Designing an antibody against a Lentzea acyl carrier protein

The target is an acyl carrier protein from Lentzea, a member of a family that carries growing acyl chains between enzymes. The site is a stretch of helical surface with its neighbouring loops, where leucines lie among acidic and polar residues.

Target sequence: MTEPVHDNEAPALTVVVQQLARVLEIPADQLSPEDRLAYLPNVDSLRLLDAITAVENMSRVKLSEDDLVTARTVAQLAALVESAKTADAKRDRS

The starting antibody variable domains are: VH: EVQLVQSGAELKKPGESLKISCKASGYSLSFLNVVWVRQMPGEGLEWMGSIVSYRDFIRYSLSFEGRVTFSVDKSTTTAYLQWSSLKVSDSAIYYCARMEPGGNGGIGLDPWGQGTLVTVSS VL: DIVMTQSPSSLSASVGDRVTITCRASQSIYSRLNWYQQKPGKAPKVLIYATSKLASGIPSRFSGSGSGSHFTLTISSLQPEDFATYYCQEHNNLLLFTFGQGTKVEIK

Here is the predicted structure of the unmutated complex.
């Protein structure tokens, strides 16, 4: 099984779930895409930002503050990450 | 313990600029995570915005976005609140407060600075 | 976003009285609600974290309860040093902190 470099990263949803589970100290299988970020167990703004920062580092993207404040669910956060990865791939090819 | 010391009282005229400071002191502060809070005379507390310096994250309240600027000097662990053009309605006490993780998903504001009185009059 | 409404805006009470202050959020904030005390000319001081967790050094006569959108602060036996203004504050959304309008507790 071989994938191109930009295709062999884990899906953003997987990375987001893993980092939220790690930072919040909860099992990853207790997180769902439709879960609201503000209502996750053990969550606070600083822990959430720590998880987001880890996701940014692993995905090699930077999410804007304006975008981050719009994400309400796990899936919405993952969508921001995927969008940022796509935008970076386009800039790299230009 | 951590202490927040704010700059002294200011007497200004409308249209003037102003920059006030909030310096954190205490053991081993590598990052400064604070909020700015306004209290108009005889009124309640009003959140102006938040700063998380390690991620360079700044969030402004809708009421203050475009009217004030926050900044941080990480080398001196000092947060700043700045106006480019003061109005009489900016007369208030301005507090900074540190975000304190309370454990188990809580964040409180502790400690608070002593406040900076800003008076803007013709 | 979230509007926090305290009741009452003010109250008069005597030393020894039981005082209850309420705070309502315009939407559910789970348990992300703090309480602060402010005396005239002084900075606010945190009393309670996460709805019901007493901050360090705060007397046990203070207690908090509630969930979702309805919260209370109770002072079981009011003391002379408790005459102050009390604020609730939510932190539900990312780095957004909204205060209630305050409740002034005065000497009767």
């Amino acid at each position: 099984m071989t994938e191109p470099v930009h295709d062999n990263e884990a899906p953003a949803l997987t990375v987001v779930v893993q980092q939220l589970a790690r930072v919040l100290e909860i099992p990853a299988d207790q997180l769902s895409p439709e879960d609201r970020l503000a209502y996750l167990p053990n969550v606070d703004s600083l822990r959430l930002l720590d998880a987001i920062t880890a996701v940014e580092n692993m995905s090699r993207v930077k999410l804007s503050e304006d975008d981050l404040v719009t994400a309400r669910t796990v899936a919405q956060l993952a969508a921001l990450v995927e969008s940022a990865k796509t935008a970076d791939a386009k800039r790299d090819r230009s | 313990e951590v202490q927040l010391v704010q700059s002294g009282a200011e007497l200004k005229k409308p249209g003037e600029s102003l920059k006030i400071s909030c310096k954190a002191s205490g053991y081993s502060l590598s990052f400064l995570n604070v909020v700015w809070v306004r209290q108009m005379p005889g009124e309640g507390l009003e959140w102006m915005g938040s700063i998380v310096s390690y991620r360079d994250f700044i969030r402004y309240s809708l009421s203050f976005e475009g009217r004030v600027t926050f900044s941080v000097d990480k080398s001196t662990t000092t947060a700043y609140l700045q106006w480019s053009s003061l109005k009489v309605s900016d007369s208030a006490i301005y507090y900074c407060a540190r975000m304190e993780p309370g454990g188990n998903g809580g964040i409180g504001l502790d400690p608070w600075g002593q406040g900076t009185l800003v008076t803007v009059s013709s | 976003d979230i509007v926090m409404t305290q009741s009452p805006s003010s109250l008069s009470a005597s030393v020894g009285d039981r005082v209850t202050i309420t705070c309502r959020a315009s939407q559910s904030i789970y348990s992300r609600l703090n309480w602060y005390q402010q005396k005239p000319g002084k900075a606010p001081k945190v009393l309670i974290y996460a709805t019901s967790k007493l901050a360090s050094g705060i007397p046990s006569r203070f207690s908090g309860s509630g969930s979702g959108s309805h919260f209370t602060l109770t002072i079981s036996s009011l003391q002379p040093e408790d005459f102050a203004t009390y604020y609730c504050q939510e932190h539900n959304n990312l780095l957004l902190f909204t205060f209630g309008q305050g409740t002034k507790v005065e000497i009767k």

Numbering runs sequentially along each chain and follows no antibody scheme. Every structure and binding effect here comes from computation, not measurement. Each mutant is made from, and compared with, the current lead, which at first is the starting design.

Q: Heavy-chain Phe57, in CDR-H2, lies against target Leu49, Glu65 and Leu68. What does Phe57 to Leu do?

A: Computed binding goes down sharply. The mutant has no reliable placement on the target. Leucine is still hydrophobic, so the broad, flat ring probably matters for covering this patch.

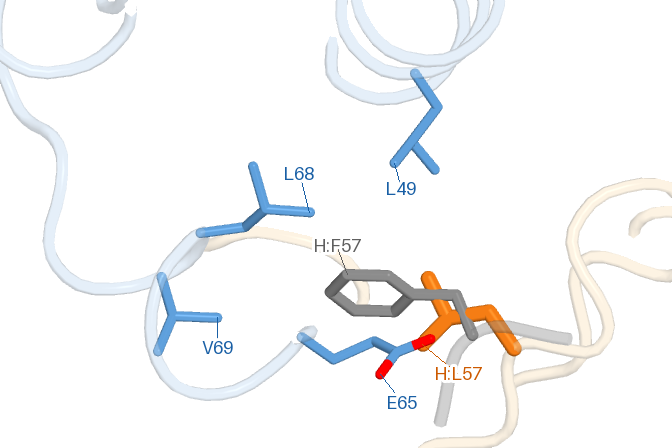
Heavy-chain Phe57 to Leu near target Leu49, Glu65 and Leu68, with the old side chain gray, the new one orange and the target's residues blue. Each close-up shows one of several predicted models, with close polar atoms joined by dashes; the text counts only contacts that most of the models share.

Q: How do heavy-chain Val52 to Ser and Arg55 to Phe, both in CDR-H2, fare together?

A: The calculation strongly disfavors them, and the binding position becomes uncertain. Val52 covers target Leu46 and Leu49, which polar serine should suit less well. Arg55 forms a salt bridge with target Glu56 and a hydrogen bond to the Leu63 backbone, and phenylalanine can make neither. Either edit could be responsible.

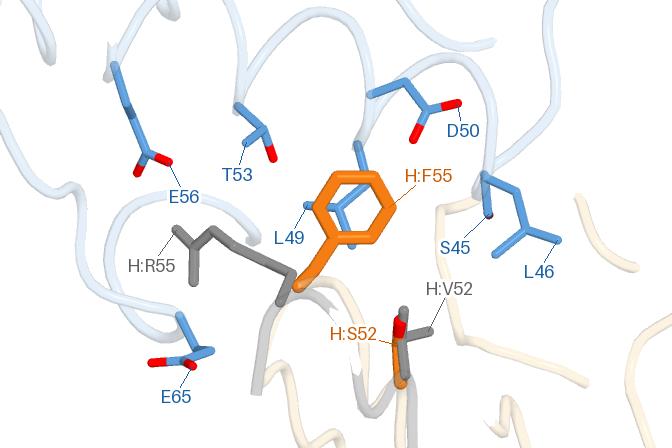
Heavy-chain Arg55 to Phe and Val52 to Ser, overlaid on the earlier pose, near target Leu46, Leu49 and Glu56.

Q: What follows from heavy-chain Asn104 to Gln, in CDR-H3, with light-chain Asn92 to Phe, in CDR-L3?

A: Computed binding goes up, and this mutant becomes the current lead. Light-chain Asn92 only grazes target Ala38 and Tyr39, whereas phenylalanine rests against both. Heavy-chain Gln104 gives up a faint contact with target Arg47, and light-chain Leu94 leaves target Leu48. Better nonpolar coverage of the loop is a plausible cause, though neither edit is tested alone.

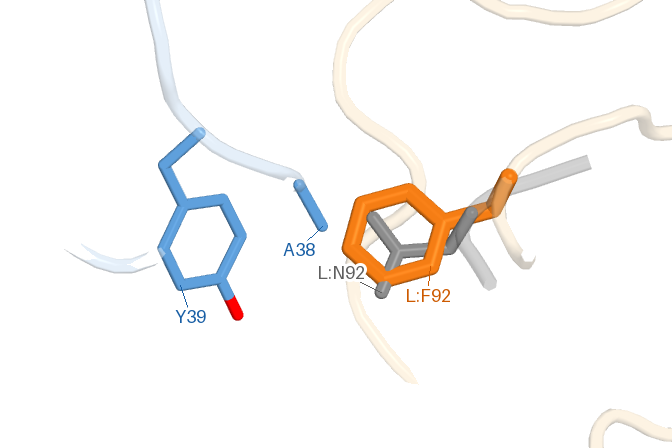
Light-chain Asn92 to Phe beside target Ala38 and Tyr39.

Q: What if heavy-chain Tyr54 to Thr, Phe57 to Leu and Gly106 to Arg join light-chain Leu95 to Tyr?

A: The set is predicted to be severely damaging, with no dependable pose. Threonine is probably too short to keep the hydrogen bond from heavy-chain Tyr54 to target Asp50. The edits at heavy-chain 106 and light-chain 95 add bulk near target Asp44 and Ser45. Since heavy-chain Leu57 already scores poorly alone, little can be concluded about its companions.

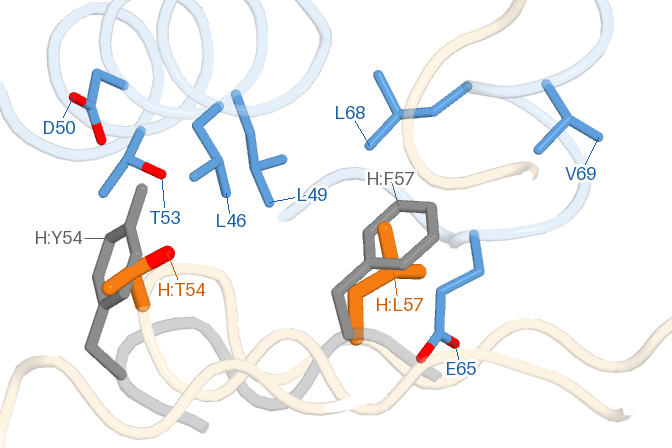
Heavy-chain Phe57 to Leu and Tyr54 to Thr, overlaid on the earlier pose, near target Leu49, Asp50 and Leu68.

Q: Light-chain Leu95, in CDR-L3, hydrogen-bonds to target Ser45 through its backbone. How does Leu95 to Ser perform?

A: Computed binding falls steeply. No clear pose emerges. Serine has the same backbone, so the likely loss is the nonpolar side chain that lies against target Ser45.

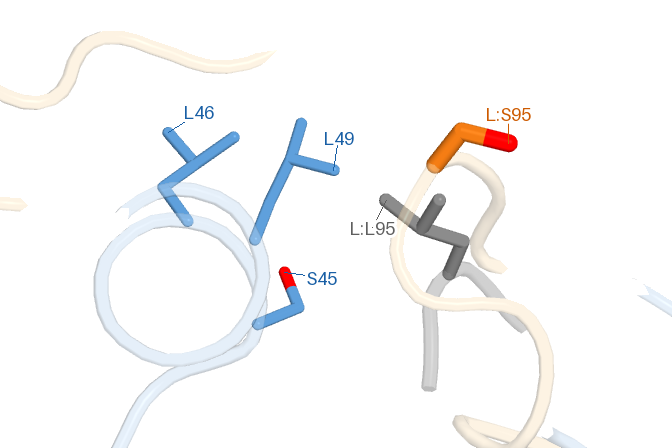
Light-chain Leu95 to Ser near target Ser45, Leu46 and Leu49.

Q: What comes of heavy-chain Asp56 to Ser, Phe57 to Tyr and Gln104 to Gly, plus light-chain Phe92 to Asn?

A: This mutant is heavily disfavored by the calculation and cannot be placed reliably. Heavy-chain Asp56 and Gln104 have little or no target contact to lose. Suspicion therefore falls on the hydroxyl added at heavy-chain 57, near target leucines, and on removing the light-chain ring from target Ala38 and Tyr39.

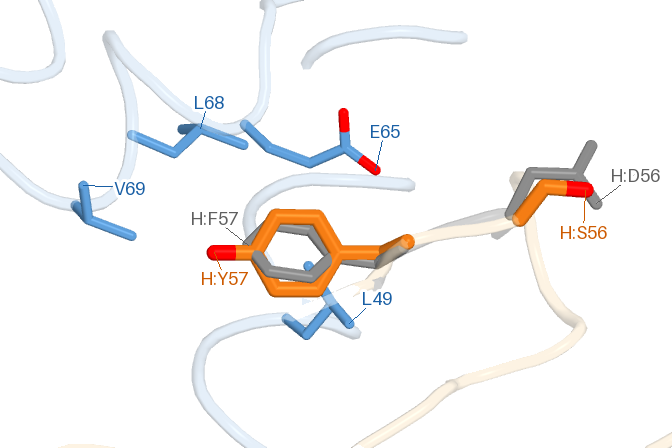
Heavy-chain Phe57 to Tyr and Asp56 to Ser, overlaid on the earlier pose, near target Leu49, Glu65 and Leu68.

Q: What is the effect of light-chain Arg32 to Asp, in CDR-L1?

A: The prediction is a large loss of binding. Arginine hydrogen-bonds to the backbone of target Ala38, while the mutant finds no convincing position. Aspartate is short and cannot donate to a backbone carbonyl, and its charge may also be unwelcome on this acidic target.

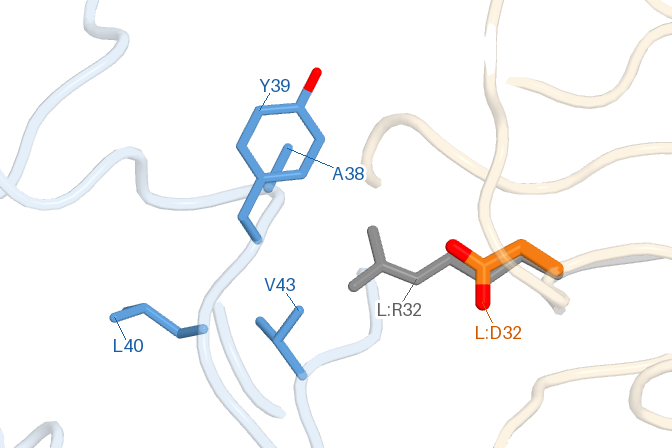
Light-chain Arg32 to Asp, overlaid on the earlier pose, near target Ala38, Tyr39 and Leu40.

Q: How does heavy-chain Asp56 to Thr fare with light-chain Tyr30 to Ile, Phe92 to Met and Leu95 to Phe?

A: The combination is predicted to be advantageous, and the current lead takes on all four edits. Light-chain Phe95 keeps the backbone bond to target Ser45 and extends onto Leu46 and Leu49. Light-chain Ile30 stays on target Tyr39, Met92 stays on Ala38 and Tyr39, and heavy-chain Thr56 still just brushes target Glu65. Heavy-chain Tyr54 also gains target Leu49, and light-chain Leu94 regains target Leu48. Fuller burial of the leucines may explain the gain, but no single edit can be credited.

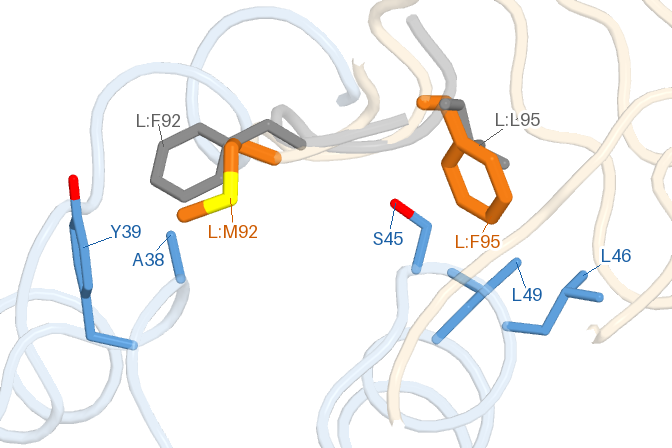
Light-chain Leu95 to Phe and Phe92 to Met with target Ala38, Tyr39, Ser45, Leu46 and Leu49.

Q: What do light-chain Asn93 to Phe and Phe95 to Tyr do in CDR-L3?

A: Computed binding drops a long way, leaving the pose unresolved. Asn93 only skims target Ala38 and Ser45, and there may be no room for a ring. Tyr95 would bring a hydroxyl toward target Leu46 and Leu49. The two effects cannot be separated.

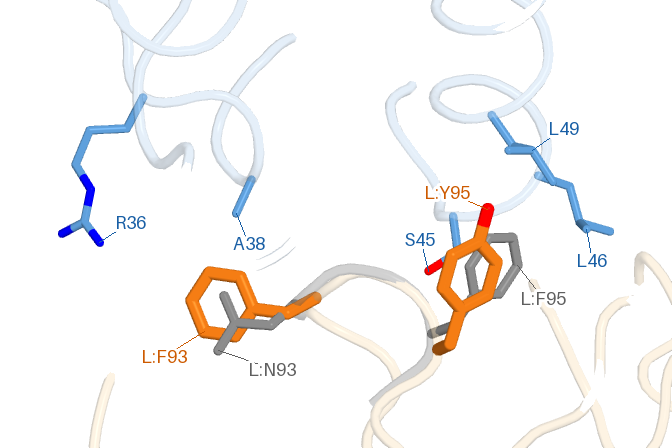
Light-chain Phe95 to Tyr and Asn93 to Phe near target Ala38, Ser45, Leu46 and Leu49.

Q: And heavy-chain Arg55 to Tyr and Arg59 to Trp, with light-chain Leu94 to Asn and Phe95 to Ser?

A: The calculation strongly disfavors this mutant, giving no trustworthy arrangement. It removes the salt bridge to target Glu56, replaces the arginine on target Val69, and makes two light-chain side chains polar where they face target leucines. Serine at light-chain 95 is already costly alone in an earlier lead.

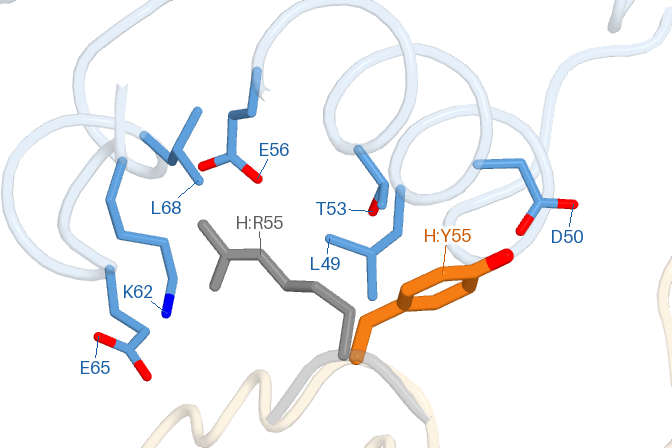
Heavy-chain Arg55 to Tyr, overlaid on the earlier pose, near target Leu49, Thr53, Glu56 and Lys62.

Q: What happens with heavy-chain Phe57 to Asp and light-chain Leu94 to Ile?

A: Together they are predicted to be very damaging, and no firm pose remains. Aspartate would put a negative charge by target Glu65 and two leucines. Isoleucine branches closer to the backbone and may fit target Ser45, Leu48 and Leu68 differently, but its share is unknown.

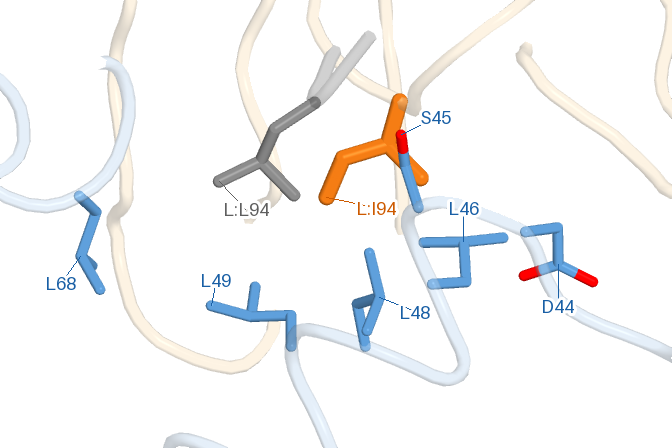
Light-chain Leu94 to Ile, overlaid on the earlier pose, near target Ser45, Leu48 and Leu68.

Q: What does light-chain His91 to Asn, in CDR-L3, achieve?

A: The edit is favored by the calculation and passes into the current lead. Both side chains hydrogen-bond to target Ser45, so the contacts do not explain the gain. The smaller amide may simply fit more easily.

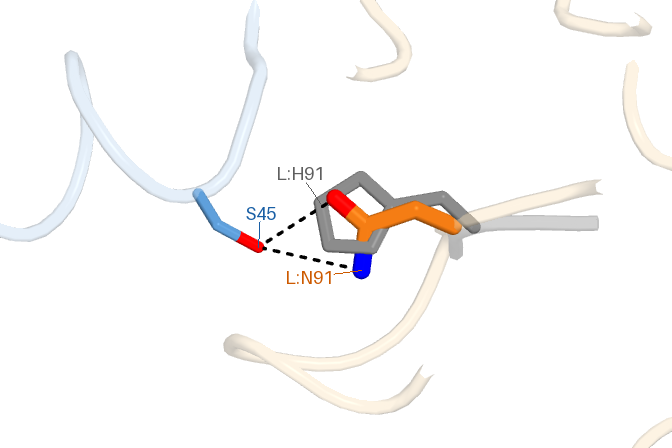
Light-chain His91 to Asn beside target Ser45.

Q: Heavy-chain Arg59, in CDR-H2, rests on target Val69. What about Arg59 to Ser?

A: Computed binding goes down greatly. Serine makes no lasting contact with the target. Heavy-chain Tyr54 also loses its bond to target Asp50, while heavy-chain Arg55 and Phe57 leave target Thr53 and Leu68, respectively. The long arginine may help seat the whole loop.

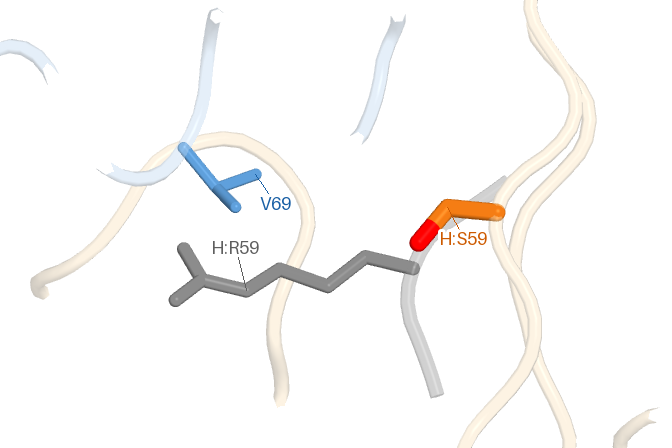
Heavy-chain Arg59 to Ser beside target Val69.

Q: How do heavy-chain Arg55 to Tyr and Gly106 to Asp fare with light-chain Asn91 to Tyr and Asn93 to Asp?

A: A major loss is predicted, with the binding position in doubt. The salt bridge to target Glu56 is again impossible, heavy-chain Asp106 adds negative charge near target Asp44, and the light chain gains a ring and an acid near target Ser45. Any of these could contribute.

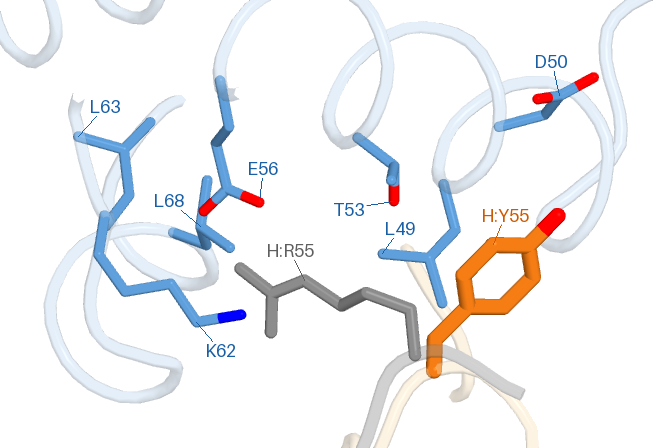
Heavy-chain Arg55 to Tyr near target Thr53, Glu56, Lys62 and Leu63.

Q: What is the result of light-chain Met92 to Tyr?

A: It is strongly disfavored by the calculation. Tyrosine keeps contact with target Ala38 and Tyr39 and adds a hydrogen bond to Arg36. However, light-chain Ser28 loses its bond to target Tyr39, heavy-chain Tyr54 loses one to the target Leu46 backbone, and heavy-chain Arg55 leaves target Leu49. Phenylalanine is accepted here in an earlier lead, so the hydroxyl, more than the ring, may be shifting the antibody.

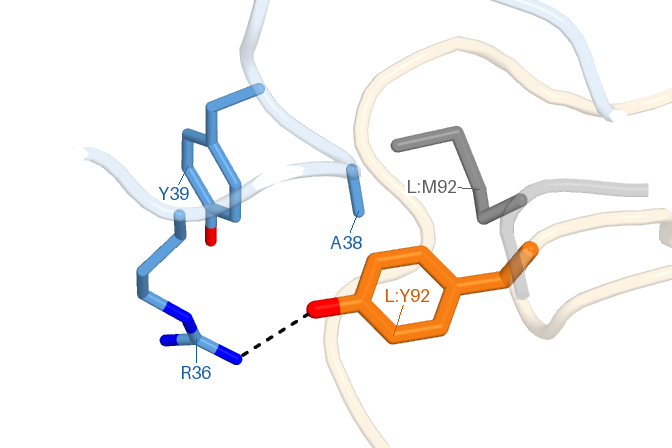
Light-chain Met92 to Tyr with target Arg36, Ala38 and Tyr39.

Q: What follows from heavy-chain Arg55 to Ile with light-chain Ser28 to Ile, in CDR-L1?

A: Computed binding declines sharply, and the mutant has no settled pose. Heavy-chain Ile55 cannot pair with target Glu56. Light-chain Ser28 binds target Tyr39 through its backbone, which isoleucine could in principle do too, so the arginine is the likelier loss.

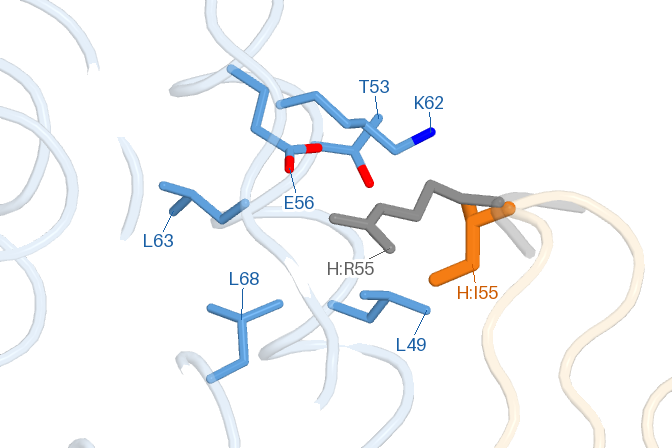
Heavy-chain Arg55 to Ile, overlaid on the earlier pose, near target Glu56, Lys62 and Leu63.

Q: What do heavy-chain Tyr54 to Asn and light-chain Phe95 to Ile do?

A: The pair is predicted to be highly damaging. Heavy-chain Asn54 hardly reaches target Asp50, giving up the tyrosine's hydrogen bonds and its contact with Leu49. Light-chain Ile95 keeps the backbone bond to target Ser45 but covers only Leu49. Light-chain Leu94 gains target Leu49, yet heavy-chain Arg55 and light-chain Ser28 lose contacts. Both replacements seem too small, though neither is isolated.

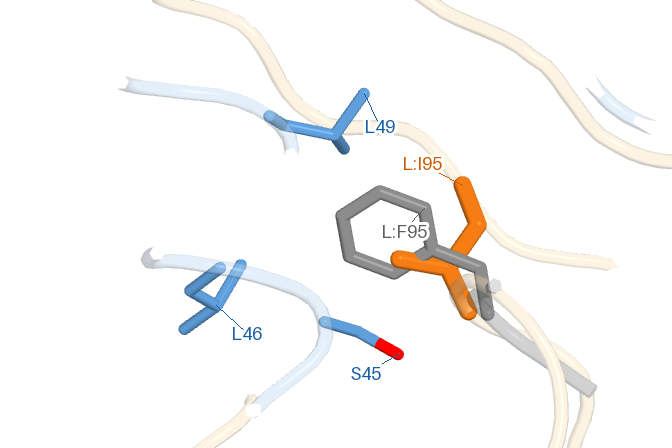
Light-chain Phe95 to Ile near target Ser45, Leu46 and Leu49.

Q: How does heavy-chain Phe57 to Tyr perform alone?

A: Computed binding goes down by a wide margin. The ring still meets target Leu49, Glu65 and Leu68, but light-chain Asn91 loses its bond to target Ser45. The local contacts do not explain so large a drop, although a poorly accommodated hydroxyl could.

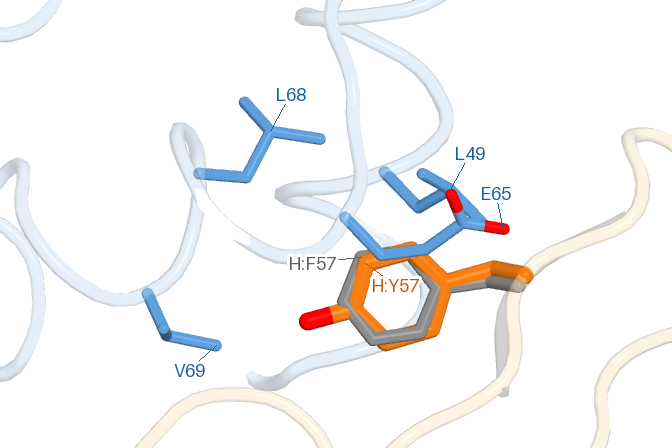
Heavy-chain Phe57 to Tyr near target Leu49, Glu65, Leu68 and Val69.

The best design overall carries heavy-chain Asp56 to Thr and Asn104 to Gln, and light-chain Tyr30 to Ile, His91 to Asn, Asn92 to Met and Leu95 to Phe. Its predicted binding is far better than that of the start, and its interface is modelled with confidence.

Final sequences: VH: EVQLVQSGAELKKPGESLKISCKASGYSLSFLNVVWVRQMPGEGLEWMGSIVSYRTFIRYSLSFEGRVTFSVDKSTTTAYLQWSSLKVSDSAIYYCARMEPGGQGGIGLDPWGQGTLVTVSS VL: DIVMTQSPSSLSASVGDRVTITCRASQSIISRLNWYQQKPGKAPKVLIYATSKLASGIPSRFSGSGSGSHFTLTISSLQPEDFATYYCQENMNLFLFTFGQGTKVEIK

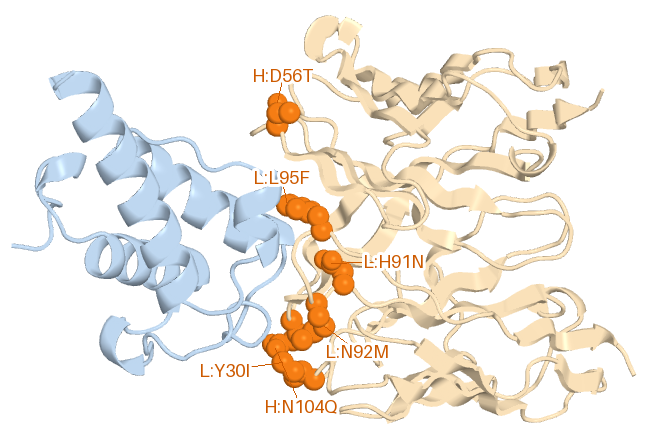
The whole final complex, with the target pale blue, the binder pale orange and the side chains that differ from the start as orange spheres.

On this target, the predictions favor nonpolar cover over Leu46, Leu48, Leu49 and Leu68, supplied by phenylalanine at heavy-chain 57 and light-chain 95 and leucine at light-chain 94. The target's Ala38 and Tyr39 loop suits methionine or phenylalanine at light-chain 92.

Around that core, they favor polar groups with the reach to meet their partners: heavy-chain Tyr54 to target Asp50, heavy-chain Arg55 to target Glu56, light-chain Arg32 to the target loop backbone and light-chain Asn91 to target Ser45. Heavy-chain 59 appears to need a long side chain over target Val69.

They disfavor leucine or tyrosine at heavy-chain 57, serine at heavy-chain 59 or light-chain 95, aspartate at light-chain 32 and tyrosine at light-chain 92. Replacing heavy-chain Tyr54 or Arg55 also looks unwise, though that evidence comes only from combined edits.